Designing a nanobody against the bacterial toxin RelE

This site on RelE, the toxin of a bacterial addiction module, mixes hydrophobic side chains with lysines across helices and strands. A binder has to cover the greasy parts while leaving the charges either solvated or paired.

The target sequence is: MIWKIKFTQHAEKQFSKLDKNIQKKILAYLKEMASKSNPRSKGKALSHNMKGLWRFRFGDYRMVCQLIDKELIVLVLKVGHRKNIYH

The starting nanobody is: EVQLQASGGGLVQAGGSLRLSCAASGRTSRLHGSAWFRQAPGKEREFVTAIQWLLDDTSYTDSVKGRFTISRDNAKNTVYLEMNSLKPEDTAVYYCATSRKLYVVFGDDEEFLEYWGQGTQVTVSS

Backbone model:
């Protein structure tokens, strides 16, 4: 089963501020992740106030995602540089 | 807002070819991809093909693979559909669509396509 990768409006806004080369690399990373049967394999489960969410990393960049198994959707909630992701 | 104009349809004999165009105007910045759908009389609109602009990835429904090619011209804000080896079952109104919403795999989910053209009729006679 192939997962679909979708962005919230908030995450799309964050994504649009990234350098274009970084945008392409992040999308390529997410496309490869979506093609795997286990998208969680490269991620880290978050805890406490972010329990149920997953963090993925690409270089200095981070993506915080909700994985919706019933719909096979990886929903990107936040994307940005590791120094700015939690603002 | 974005306006889409689809053109290039017509009547052609089976085995023939057509090139459809979809020109975008208005606020065309931050569009992330384009798709073609088609609707035959009495049937639901169905996905045909899409192109994701950042990755230059294309996808096609199985019935058109090897016969149809999607492409775009960035300078003209125009997307094309080259249709070869046309069959009577390709007869439909062809619609182009686009979106500012970001997808990694673009096109097959109508609910996320924000802007639609009015369509162009393709009729393939046997």
């Amino acid at each position: 089963m192939i997962w679909k990768i979708k962005f919230t409006q908030h995450a799309e806004k964050q994504f649009s501020k990234l350098d274009k080369n970084i945008q392409k690399k992040i999308l390529a990373y997410l496309k490869e992740m979506a093609s795997k049967s286990n998208p969680r394999s490269k991620g880290k489960a978050l805890s406490h106030n972010m329990k149920g969410l997953w963090r993925f990393r690409f270089g200095d960049y981070r993506m915080v995602c909700q994985l919706i198994d019933k719909e096979l959707i990886v929903l990107v909630l936040k994307v940005g540089h590791r120094k700015n992701i939690y603002h | 807002e974005v306006q889409l104009q689809a053109s290039g349809g017509g009547l052609v004999q089976a085995g023939g070819s057509l090139r459809l165009s979809c020109a975008a105007s208005g606020r065309t910045s931050r569009l992330h991809g384009s798709a073609w759908f088609r609707q035959a009389p009495g049937k639901e609109r169905e996905f045909v093909t899409a192109i994701q602009w950042l990755l230059d990835d294309t996808s096609y429904t199985d019935s058109v693979k090897g016969r149809f090619t999607i492409s775009r011209d960035n300078a003209k804000n125009t997307v094309y559909l080259e249709m070869n080896s046309l069959k009577p079952e390709d007869t439909a109104v062809y619609y182009c669509a686009t979106s500012r919403k970001l997808y990694v795999v673009f096109g097959d989910d109508e609910e996320f396509l924000e802007y639609w053209g009015q369509g162009t009729q393709v009729t393939v006679s046997s």

Every structure and binding outcome here is computed, and nothing has been measured. Each mutant is built on the running best, initially the starting nanobody, and compared with it.

L55W enlarges a CDR2 leucine that lies against the target's helical Leu27, Ala28 and Lys31. After this replacement, the predicted affinity is lower. No reliable pose emerges, but an indole may be too bulky to lie so close to the helix.

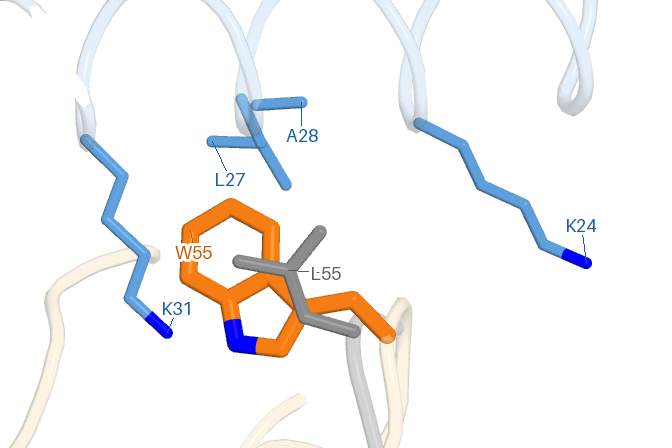
L55W, with the old side chain gray, the new one orange, and target Lys24, Leu27, Ala28 and Lys31 blue. Here and below, any dashes link polar atoms that lie close in one sampled model; the text counts only contacts that most of the models share.

V104M lengthens a CDR3 valine nestled against target Ile5, Leu30 and Lys31. Honestly, this mutant looks like a step backward in the prediction. Its placement is uncertain, and perhaps a flexible, unbranched chain fits this hydrophobic patch less neatly.

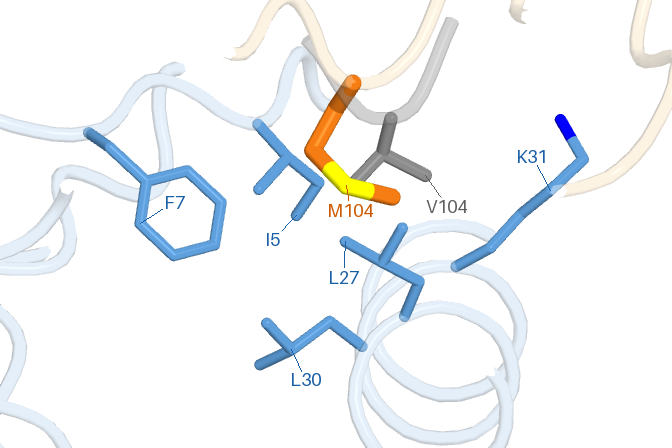
V104M beside target Ile5, Phe7, Leu27, Leu30 and Lys31.

L54Y puts an aromatic ring in CDR2, where leucine touches target Phe15, Lys20 and Leu27. The complex is predicted to form less readily. Without a dependable pose, I can only suggest that the rigid phenol is a poor match for the space between these helical residues.

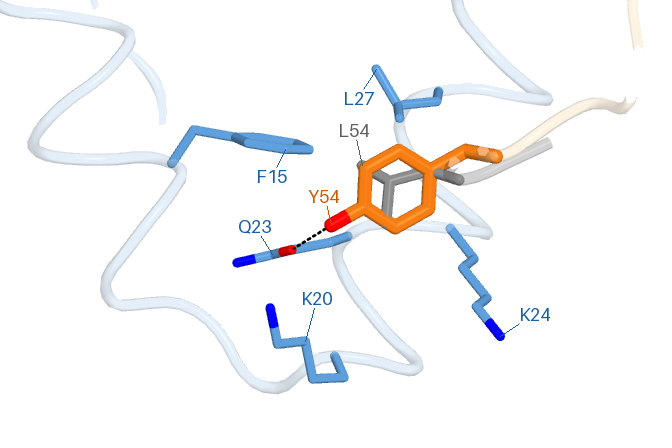
L54Y among target Phe15, Lys20, Gln23, Lys24 and Leu27.

D109E extends the CDR3 aspartate that makes a salt bridge with target Lys6. The computed affinity drops, and the binding mode becomes unclear. Since the charge is unchanged, the cause may lie in the carboxylate's reach or the loop's shape.

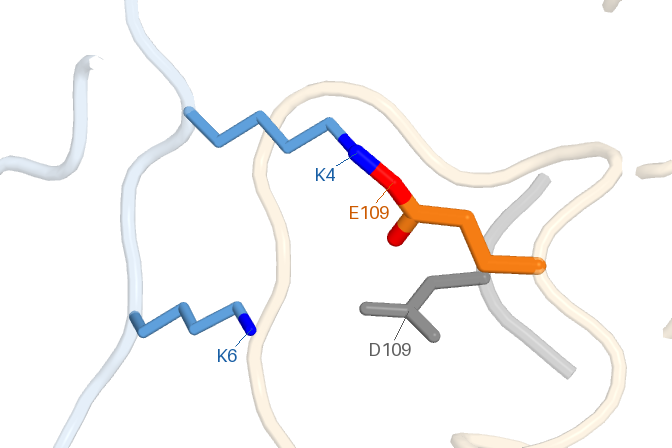
D109E near target Lys4 and Lys6.

L54V shortens the CDR2 leucine resting on target Phe15, Lys20 and Leu27. As modelled, this mutant looks like a setback, so Leu54 stays. The valine cannot be placed with confidence, but with both larger and smaller residues losing, the position seems to prefer leucine's size and shape.

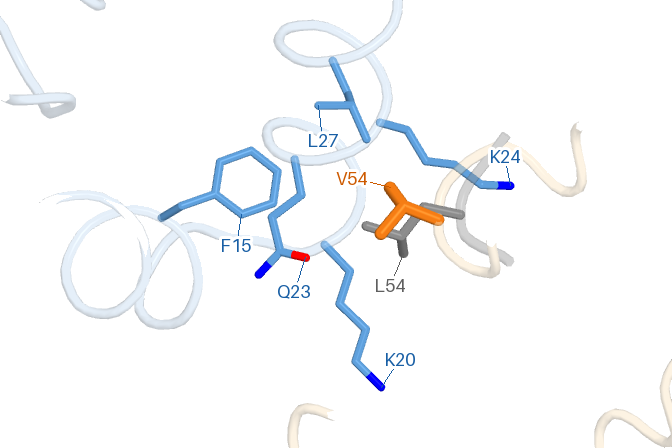
L54V with target Phe15, Lys20, Gln23, Lys24 and Leu27.

V105G removes a CDR3 side chain that has no consistent contact with the target. The modelled complex forms more readily, and this becomes the running best. The Gly105 backbone hydrogen-bonds to target Lys4. Nearby, binder Val104 gains target Leu27 as binder Leu102 loses it, and binder Phe106 picks up target Lys4 and Ile73. Glycine's conformational freedom probably lets the loop settle along the target strand.

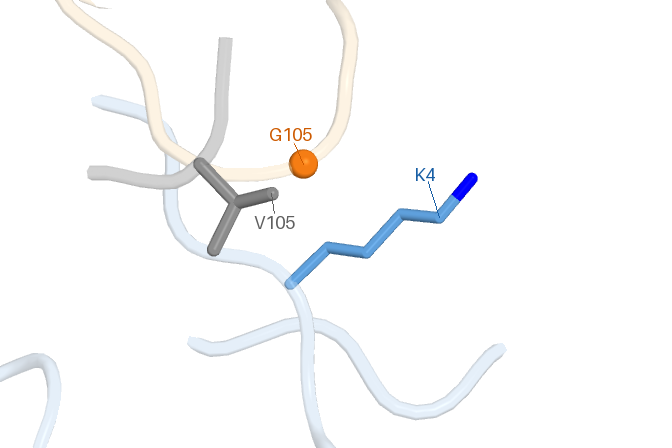
V105G next to target Lys4.

Q52Y replaces a CDR2 glutamine that only grazes target Leu27. Afterward, the expected affinity is far lower. No trustworthy pose remains to explain why, though a light contact need not mean there is room for a ring.

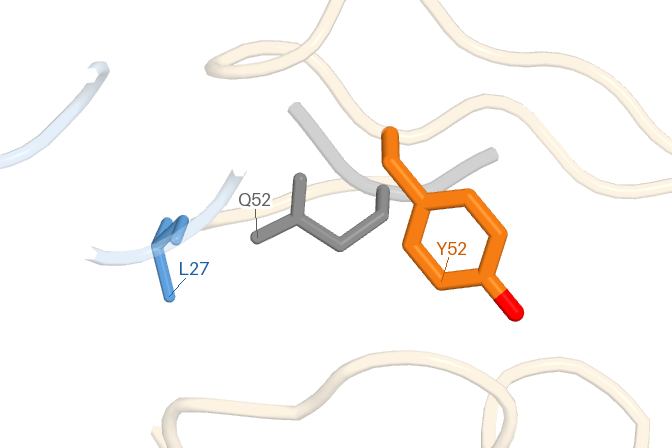
Q52Y beside target Leu27.

V104L adds a carbon to the CDR3 valine, which now touches target Ile5 and Leu27 and pairs its backbone with that of Ile5. This mutant looks like a predicted improvement and is carried forward with Gly105. Leucine keeps those interactions and also reaches target Met1 and Lys31. Its branched tip plausibly fills the patch better, although the methionine was tried before Gly105 arrived and is not a clean comparison.

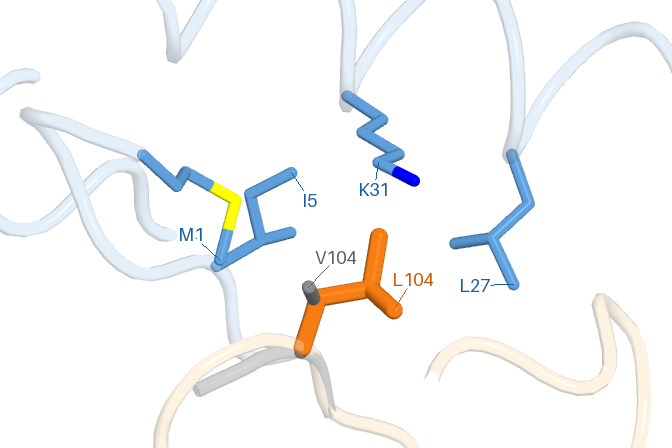
V104L among target Met1, Ile5, Leu27 and Lys31.

G105A adds a methyl to the CDR3 glycine, which in the running best just brushes target Met1 and Lys4. The complex is expected to form much less readily. There is no convincing pose, and I suspect the loop needs either backbone angles or a close approach that glycine alone allows.

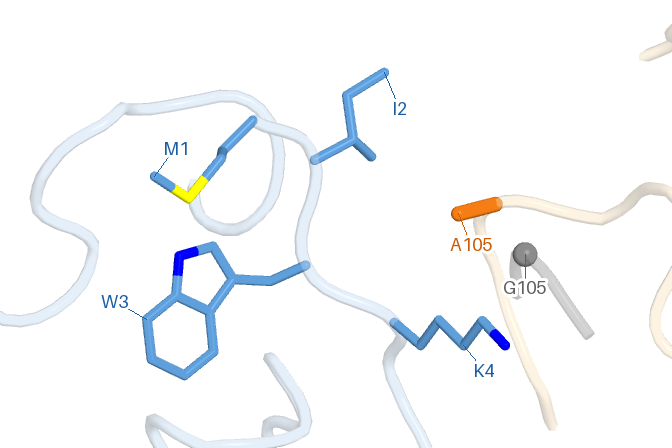
G105A alongside target Met1, Ile2, Trp3 and Lys4.

K101P replaces a CDR3 lysine in marginal contact with target Glu12. The predicted affinity falls steeply, leaving the pose unresolved. Proline removes a positive charge and a backbone NH while restricting the chain, any of which could unsettle this stretch of the loop.

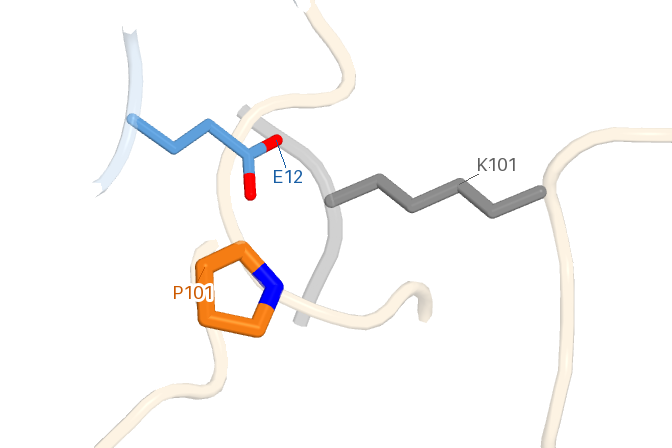
K101P laid onto the earlier design's pose, near target Glu12.

F106W enlarges the CDR3 ring lying across the target's strand residues Lys4, Ile5, Lys6 and Ile73. In the computation, this mutant looks like a step back. Tryptophan keeps the other partners but loses Ile5, and binder Arg30 loses its hydrogen bond to target Ser16. The larger ring may nudge the whole nanobody out of position.

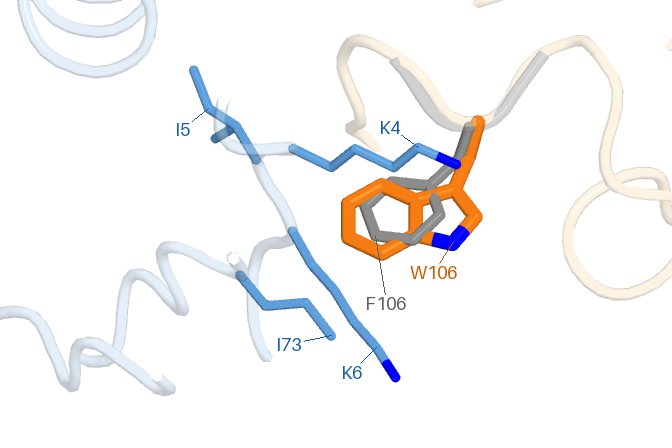
F106W against target Lys4, Lys6 and Ile73.

L104F swaps in an aromatic where the CDR3 leucine meets target Met1, Ile5, Leu27 and Lys31 and bonds to the Ile5 backbone. The modelled complex forms far less readily, with no well-defined arrangement. The patch presumably has room for leucine but not for a broad, flat ring.

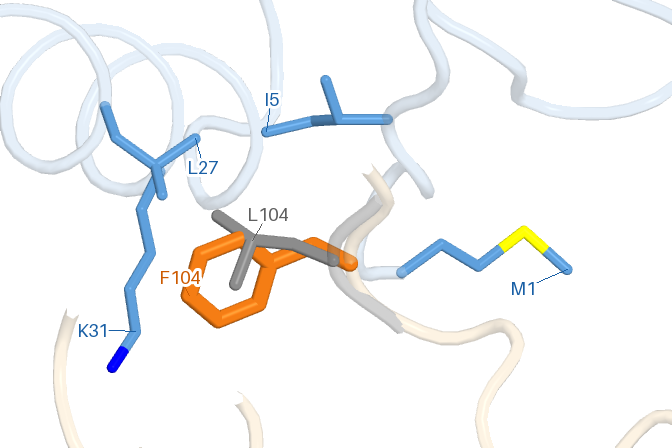
L104F with target Met1, Ile5, Leu27 and Lys31.

G105T puts a polar, beta-branched residue in place of the CDR3 glycine skimming target Met1 and Lys4. With it, the computed affinity is much lower. The new contacts cannot be trusted, but valine, alanine and threonine all trail glycine, which suggests that the trouble is having a side chain at all.

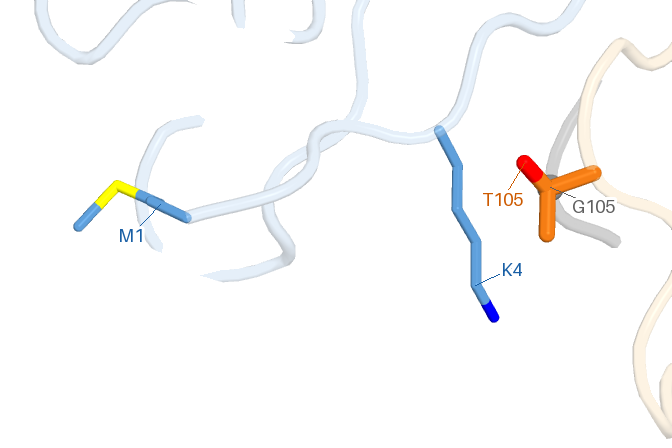
G105T near target Met1 and Lys4.

L102R introduces a charge in CDR3, where leucine contacts target Phe7, Glu12 and Phe15 and its backbone hydrogen-bonds to Phe7 and Glu12. Frankly, this mutant looks like a large predicted loss. No credible pose is found. Burying a long, charged side chain beside the phenylalanines probably costs more than pairing with the glutamate could repay.

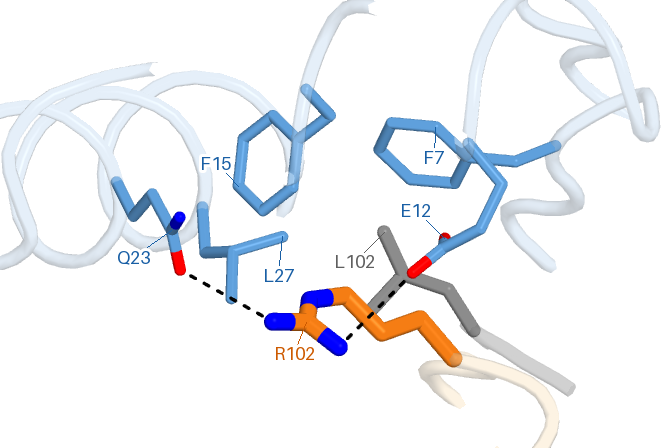
L102R among target Phe7, Glu12, Phe15, Gln23 and Leu27.

R30N exchanges the CDR1 arginine that hydrogen-bonds to target Ser16 for a short, neutral amide. The complex is predicted to form more readily, and the replacement joins the running best. Asn30 hardly reaches Ser16, so the contacts do not explain the gain. Shedding positive charge near a lysine-rich target is one possibility.

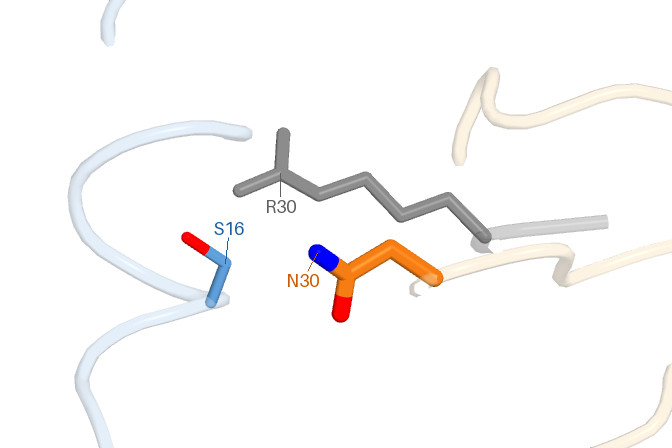
R30N beside target Ser16.

L102V trims the CDR3 leucine that sits against target Phe7, Glu12 and Phe15. After this replacement, the predicted affinity is higher, and the valine is kept. It preserves those contacts and the backbone hydrogen bonds to Phe7 and Glu12, while binder Leu54 now meets target Gln23 and binder Lys101 settles against target Glu12. A compact hydrophobic side chain may let its neighbors draw closer.

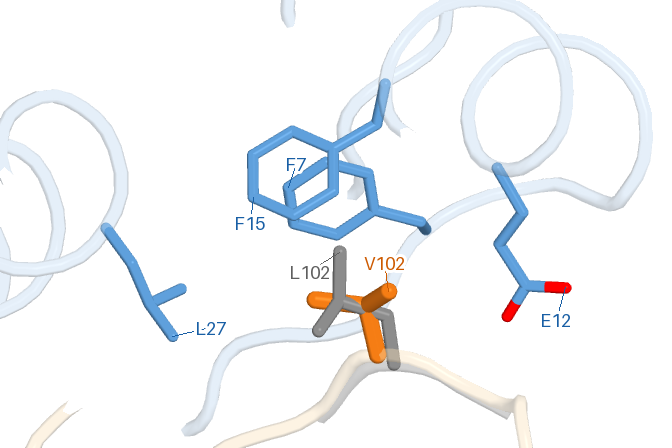
L102V with target Phe7, Glu12, Phe15 and Leu27.

The best design overall is R30N+L102V+V104L+V105G, which has a confidently modelled interface and is predicted to bind far better than the start.

Its sequence is: EVQLQASGGGLVQAGGSLRLSCAASGRTSNLHGSAWFRQAPGKEREFVTAIQWLLDDTSYTDSVKGRFTISRDNAKNTVYLEMNSLKPEDTAVYYCATSRKVYLGFGDDEEFLEYWGQGTQVTVSS

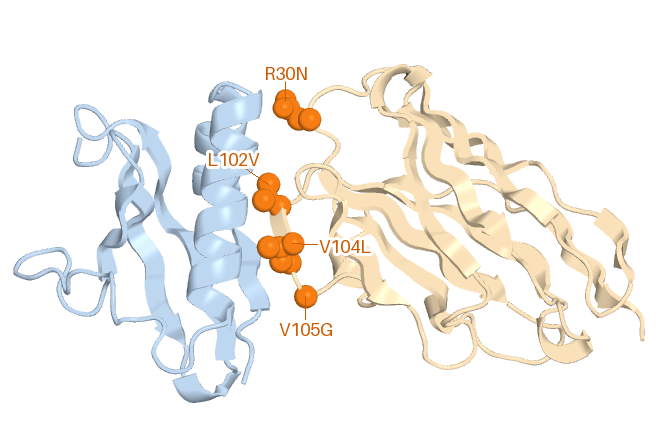
The whole final complex, with the target pale blue, the binder pale orange and the side chains that differ from the start as orange spheres.

Against RelE, then, the predictions favor a CDR3 that runs along the target strand, pairing the backbones of binder residues 102 and 104 with those of target Phe7 and Ile5. Both positions do best with branched aliphatic side chains, valine at 102 and leucine at 104. They are followed by glycine at 105 and a phenylalanine at 106 that covers target Lys4 through Lys6 and Ile73. In CDR2, leucines at 54 and 55 cover the helical surface around target Leu27, with binder Gln52 alongside and binder Asp57 in a salt bridge with target Lys31. Away from this core, the binder fares better with asparagine than arginine at 30, and with aspartate than glutamate at 109.

What the predictions disfavor in the binder is mostly added bulk: aromatics at 52, 54, 55 or 104, tryptophan at 106, and every side chain tried at 105. They also argue against proline at 101, arginine at 102, methionine at 104 and shortening Leu54 to valine. The site appears to want closely fitted hydrophobic side chains on a loop free to follow its strand.